# Shaping a minibinder against a Fis-like protein

Our target is a putative Fis-like DNA-binding protein from Pseudomonadota, or possibly one domain of it. Its site is mostly helical, a stretch of hydrophobic side chains with charged residues along the margins.

The target sequence: MMKDINDKNSCEVGLACVVESKLKTYFKALNGDKPAPCLYGHIIREIEKPLISTVLKHTNGNKVKAAALLGINRNTLYKKIQEHDLGQG

We begin with a 92-residue minibinder that lays two helices against this site: GPSPRARRRARLLRRLRILEELVEFMQIAQESVKPRAARRMRELEREAAGGRRRSARRERIFLNFLVSLIAALKQELKRQRRRTRRQIAAVQ

Folding the sequences together gives this model.
Amino acid sequence: MMKDINDKNSCEVGLACVVESKLKTYFKALNGDKPAPCLYGHIIREIEKPLISTVLKHTNGNKVKAAALLGINRNTLYKKIQEHDLGQG
Amino acid sequence: GPSPRARRRARLLRRLRILEELVEFMQIAQESVKPRAARRMRELEREAAGGRRRSARRERIFLNFLVSLIAALKQELKRQRRRTRRQIAAVQ
């Protein structure tokens, strides 16, 4: 399952290598300064925003359908919509 | 069951569909992040002029990393999509 896109075919030159390469460059650019706090959460939130926005657009703002498509309950979706300032729909 | 050629083709088609979805997702992520990062970088120029140069530098480096990471992930997915399309053509 994890062997199709994410792991095995691209292990040396794929997505994982891209992430590792960019993280190495980031730590080198810091040159000993402390990294941004909450790195994991920050990256996840940045990807989450376009995901939710795209699904809401796909469902014409129907939050019940959007929550089902995303695989999260409606209350969780409402919290994420507010967190990302996507309240137009 | 299906022949070895048919099984290989089915796997490649499934992979292609996933890659097309991921490329689209990364394009949308890039369109969301790039303008917000640009706006934040302009704010950081003001903070650096106001004496918070090291803090502004650290956040600028993080924003460059984030924008660069998204762009690189999109390009790698597009490369994999091109490779998969060539593999499908070779089976046909």

The interfaces you will meet are generated by a model, and every effect on binding is predicted by scoring them, not measured. All replacements are in the binder, and each design is built on and compared with the best so far, which we call the reference.

## 1. Leucine 66 to glutamate

Changing leucine 66 to glutamate gives a design that ranks worse than the start. The leucine, on the binder's second helix, rests against target Glu46. With glutamate, the model cannot place the binder reliably, plausibly because two negative charges would meet.

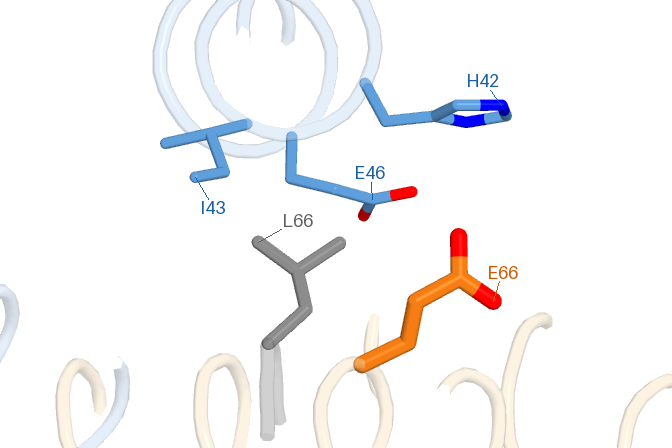
Leucine 66 to glutamate, with the old side chain in gray, the new one in orange, and target His42, Ile43 and Glu46 in blue. Throughout, dashed lines are the polar contacts of just the one model drawn; the text counts only contacts that most of the models share.

## 2. Alanine 72 to leucine

With alanine 72 changed to leucine, the binder is predicted to bind more weakly. This second-helix alanine lies against target Lys22, and the variant finds no dependable binding arrangement. There may simply be too little room for a leucine.

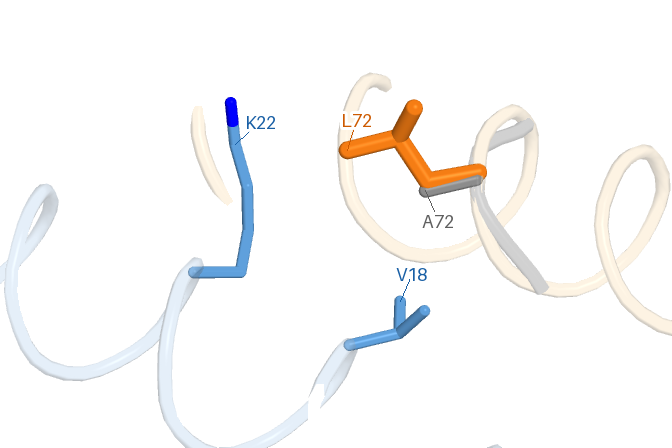
Alanine 72 to leucine, beside target Val18 and Lys22.

## 3. Isoleucine 61 to tryptophan

Next comes isoleucine 61 to tryptophan, which ranks worse. From the second helix, the isoleucine nestles among target Tyr26, Ala29 and Leu30. The new complex is too uncertain to read, but a broad, rigid indole probably fits this patch poorly.

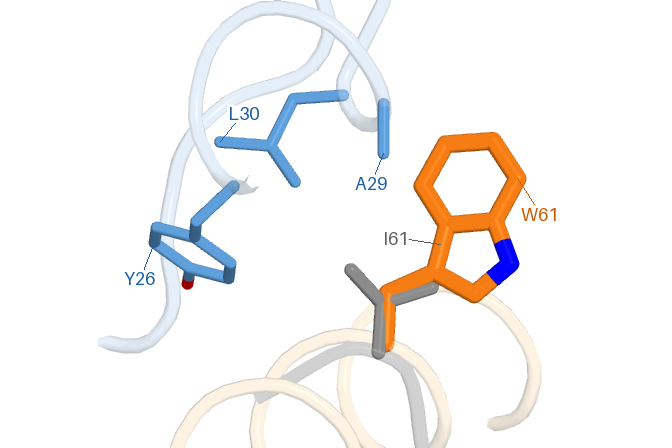
Isoleucine 61 to tryptophan, with target Tyr26, Ala29 and Leu30.

## 4. Arginine 11 to glutamate, arginine 36 to lysine

On the first helix, arginine 11 to glutamate together with arginine 36 to lysine leaves the ranking about the same. Position 11 has no consistent target partner in either form. At 36, lysine preserves the salt bridge to target Glu46, and the close approach to positively charged target Lys49 disappears. Either positive side chain seems to serve, and we keep the starting design.

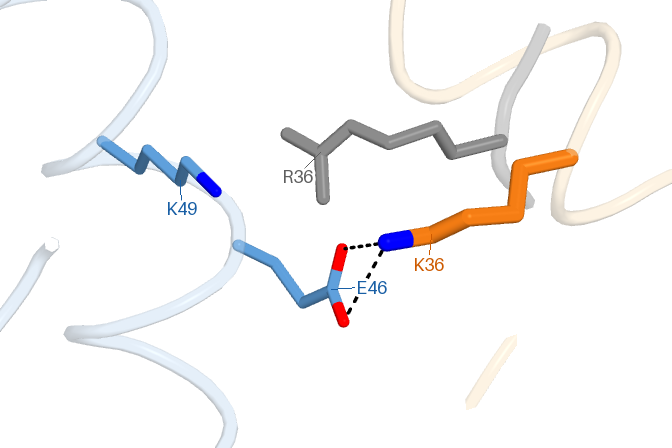
Arginine 36 to lysine, near target Glu46 and Lys49.

## 5. Arginine 15 to tryptophan

Taking arginine 15 to tryptophan makes little difference to predicted binding. Neither side chain holds a lasting contact with the target from this first-helix position. Elsewhere, binder Phe25 picks up target Thr54, but the reference stays.

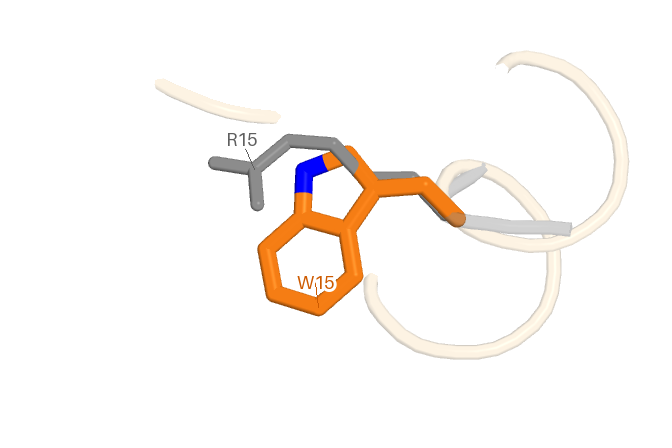
Arginine 15 to tryptophan, with the old binder laid onto the new pose and no target residue near enough to draw.

## 6. Phenylalanine 65 to isoleucine

The design carrying phenylalanine 65 to isoleucine is predicted to bind more weakly. In the reference, this second-helix ring sits among target Lys22, Leu23, Tyr26 and Ile43. Without it, the binder's placement becomes doubtful. Isoleucine is also hydrophobic, so the ring's reach and flat shape likely matter.

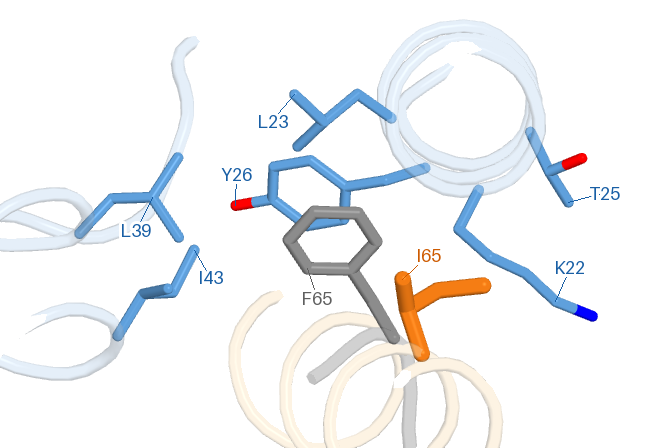
Phenylalanine 65 to isoleucine, among target Lys22, Leu23, Thr25, Tyr26, Leu39 and Ile43.

## 7. Arginine 15 to lysine

Now arginine 15 goes to lysine, and the design ranks about level with the reference, which we retain. Position 15 still makes no regular contact, while binder Arg58 stops leaning on target Asp33. Given the tryptophan result, the target appears indifferent to this position.

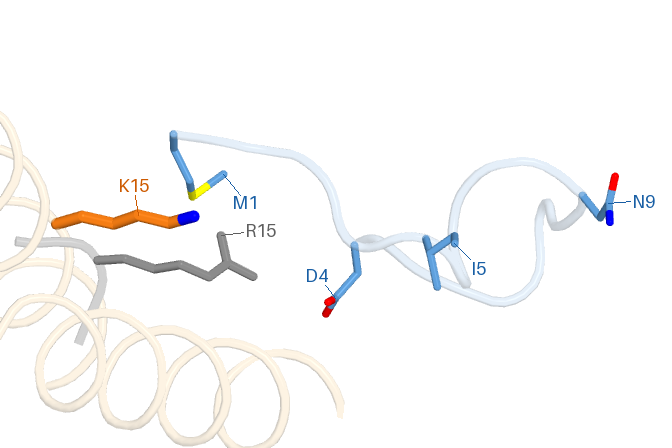
Arginine 15 to lysine, with target Met1, Asp4, Ile5 and Asn9.

## 8. Leucine 19 to alanine, leucine 69 to asparagine

Pairing leucine 19 to alanine with leucine 69 to asparagine ranks worse. Binder Leu19, on the first helix, has no stable target contact, whereas Leu69, on the second, meets target Val19 and Lys22. No trustworthy complex emerges. A polar amide on a greasy patch is the likelier culprit, though this design cannot separate the replacements.

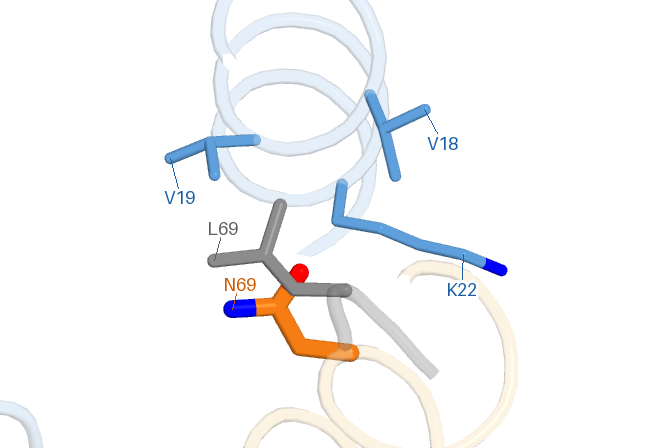
Leucine 69 to asparagine, facing target Val18, Val19 and Lys22.

## 9. Leucine 69 to tyrosine

Weaker binding is predicted for leucine 69 to tyrosine. The model no longer settles on a placement, so we cannot follow the leucine's contacts with target Val19 and Lys22. Tyrosine is larger and asparagine more polar, which suggests that this spot prefers a medium-sized, nonpolar side chain.

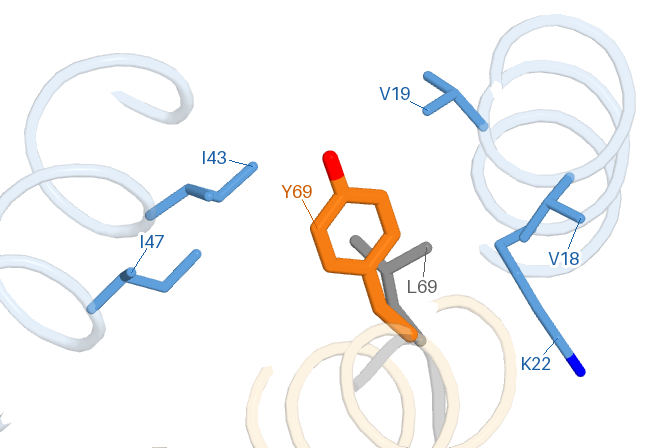
Leucine 69 to tyrosine, with target Val18, Val19, Lys22, Ile43 and Ile47.

## 10. Leucine 77 to lysine

Further along the second helix, leucine 77 to lysine ranks worse. The original side chain lies against target Leu15, and the variant's docking is uncertain. Presumably a charged amine is a poor substitute in a contact between leucines.

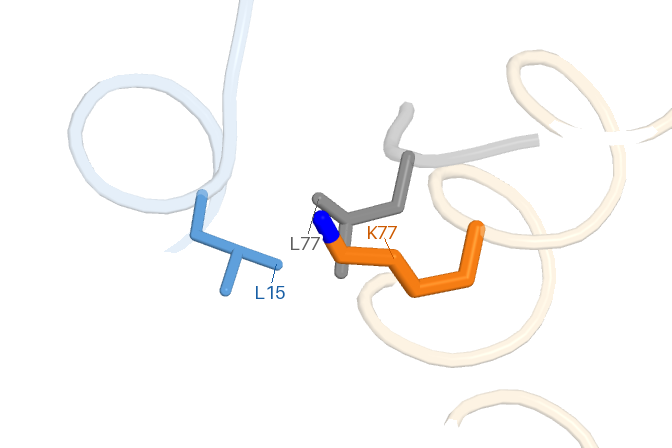
Leucine 77 to lysine, next to target Leu15.

## 11. Valine 33 to arginine

Predicted binding is essentially unchanged when valine 33 goes to arginine. The first-helix valine only grazes target Glu46, while arginine forms a salt bridge with it, and binder Arg58 gains one with target Asp33. However, binder Phe62 loses target Leu39, and binder Ser68 loses its hydrogen bond to target Lys22. The gains and losses may cancel, and the replacement is not kept.

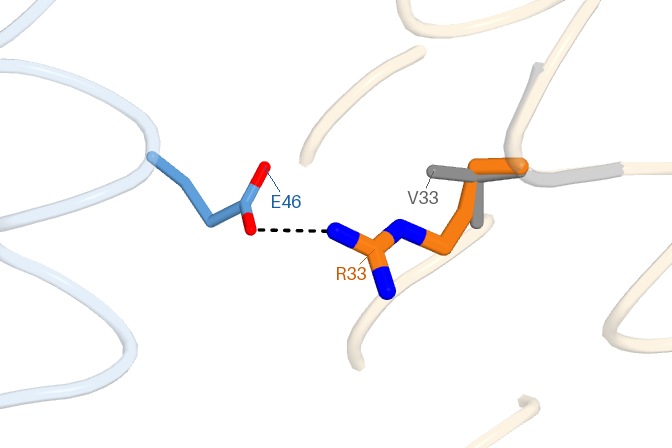
Valine 33 to arginine near target Glu46, with the old binder laid onto the new pose.

## 12. Alanine 29 to valine, leucine 66 to tyrosine

Combining alanine 29 to valine and leucine 66 to tyrosine produces a near tie, so the reference holds. Position 29, on the first helix, still touches target Pro50, and position 66 still meets target Glu46, although binder Ser68 lets go of target Lys22. At least in this pairing, position 66 seems to accept an uncharged ring more readily than it did a negative charge.

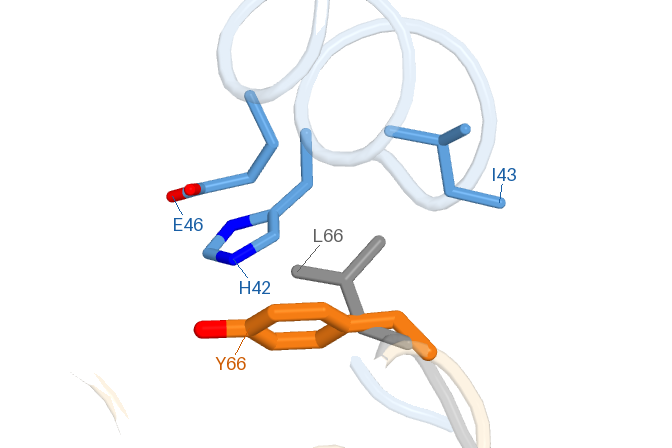
Leucine 66 to tyrosine, beside target His42, Ile43 and Glu46.

## 13. Phenylalanine 65 to proline

Changing phenylalanine 65 to proline ranks worse. The ring that met target Lys22, Leu23, Tyr26 and Ile43 is gone, and the model offers no convincing complex. Proline may also distort the helix, since it lacks a backbone amide hydrogen, but the isoleucine design suggests that losing the ring is damaging enough.

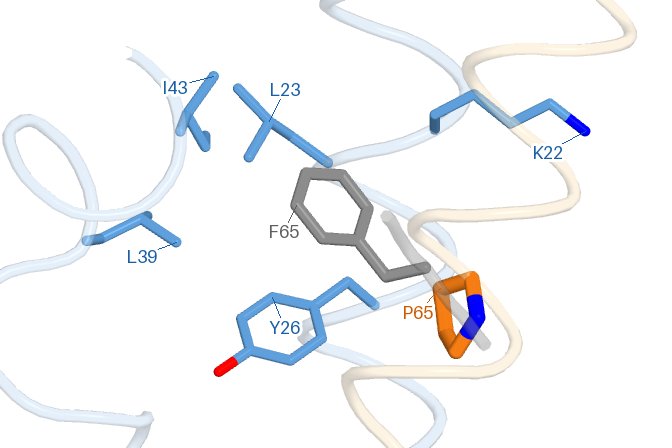
Phenylalanine 65 to proline, with the variant laid onto the earlier pose, among target Lys22, Leu23, Tyr26, Leu39 and Ile43.

## 14. Glutamate 21 to isoleucine

With glutamate 21 changed to isoleucine, the design is predicted to bind more tightly. The glutamate has no persistent target partner, whereas isoleucine settles against target His58. Nearby on the first helix, binder Glu24 and Phe25 now reach target Thr54, and Glu24 forms a salt bridge with target Lys57, while on the second helix Arg58 slips off target Asp33. A nonpolar side chain here may help seat this stretch of the first helix. This becomes the reference.

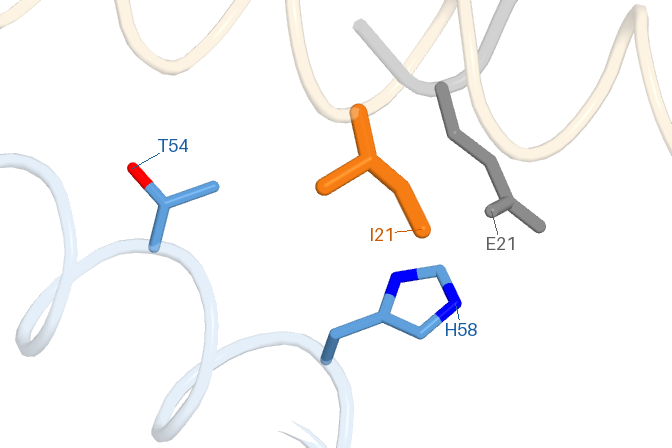
Glutamate 21 to isoleucine, with target Thr54 and His58.

## 15. Phenylalanine 25 to tyrosine, arginine 83 to leucine

Against that reference, phenylalanine 25 to tyrosine plus arginine 83 to leucine ranks worse. Binder Phe25 contacts target Ile47, Pro50, Leu51 and Thr54. Tyrosine gives up Thr54 and adds a hydrogen bond to the backbone of Ile47. Position 83, on the second helix, engages nothing consistently on the target before or after.

The binder's first helix also loses the Glu24 salt bridge to target Lys57 and the Ile28 contact with target Pro50, while its second gains contacts with target Asp33 and Ala36. Perhaps the added hydroxyl nudges the first helix out of place, but we cannot assign the result to either replacement.

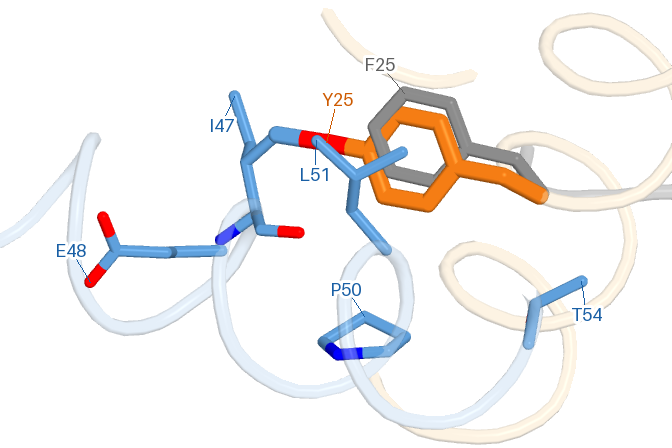
Phenylalanine 25 to tyrosine, among target Ile47, Glu48, Pro50, Leu51 and Thr54.

## 16. Phenylalanine 25 to alanine

Now phenylalanine 25 goes to alanine, and the design ranks far better. Of the ring's partners, alanine keeps only target Leu51. But consider its neighbours in the binder: Ile21 adds target Thr54, Glu24 hydrogen-bonds to target His58, and Met26 reaches target Ile47. Further away, binder Phe62 loses a contact with target Ile43.

One reading, consistent with the tyrosine design, is that a ring at 25 props the first helix away from the target, and a methyl group lets the surrounding residues close in. We carry Ala25 forward alongside Ile21.

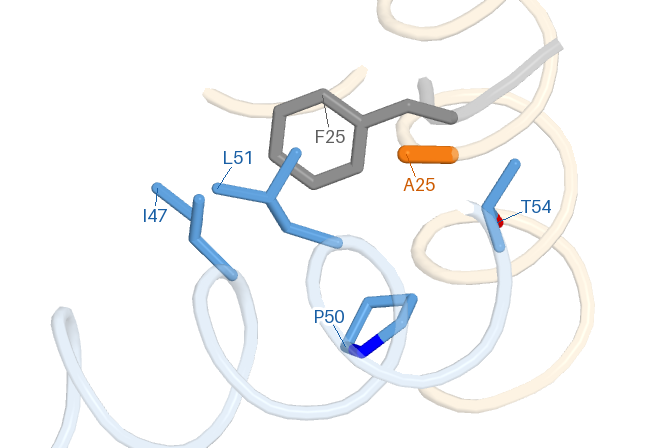
Phenylalanine 25 to alanine, with target Ile47, Pro50, Leu51 and Thr54.

## 17. Leucine 66 to methionine, alanine 72 to glycine

Tighter binding is predicted for leucine 66 to methionine combined with alanine 72 to glycine. Methionine keeps the contact with target Glu46 and extends to target Ile43. Position 72 only brushes target Val18 and Lys22, both before and after. Binder Arg58 gains a salt bridge with target Asp33, while binder Ala25 and Ser68 stop pressing against target Leu51 and Lys22, respectively.

Methionine's flexible chain may follow the surface more closely, and glycine may suit a spot where leucine seemed too large. Neither is tested alone, so they share the credit, and both are kept.

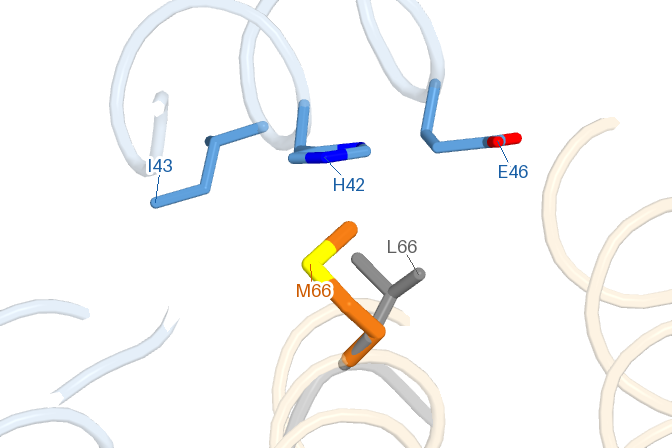
Leucine 66 to methionine, beside target His42, Ile43 and Glu46.

## What this target wants

Design 17 is the best overall and ranks far better than the start. It carries glutamate 21 to isoleucine, phenylalanine 25 to alanine, leucine 66 to methionine and alanine 72 to glycine, and its interface is predicted with confidence.

Its sequence: GPSPRARRRARLLRRLRILEILVEAMQIAQESVKPRAARRMRELEREAAGGRRRSARRERIFLNFMVSLIAGLKQELKRQRRRTRRQIAAVQ

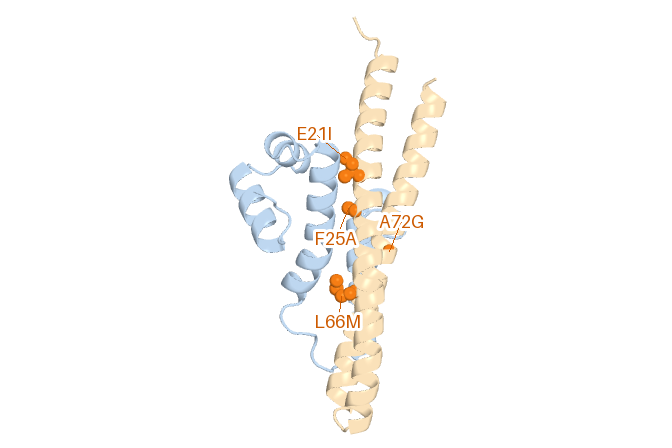
The whole final complex, with the target in pale blue, the binder in pale orange and the side chains that differ from the start as orange spheres.

On the binder's second helix, the predictions favor a hydrophobic face with well-matched shapes: isoleucine at 61, the phenylalanine ring at 65, and leucines at 69 and 77. Phe62 and Leu73 complete that face, though neither is varied here. Position 66 does best uncharged and position 72 small, with methionine and glycine the preferred pair.

On the first helix, they favor a nonpolar residue at 21 and a small one at 25, which appears to let binder Glu24 engage target Lys57 and His58. Around the edge, a positive side chain at binder position 36 pairs with target Glu46, and binder Arg57 and Arg58 pair with target Asp33.

The predictions argue against bulk at 25 and 72, a large ring at 61 or 69, removing the ring at 65, a negative charge at 66, and lysine at 77, and probably against a polar residue at 69. An extra salt bridge or hydrogen bond does not guarantee a better rank, so judge each side chain also by how well it lets its neighbours fit.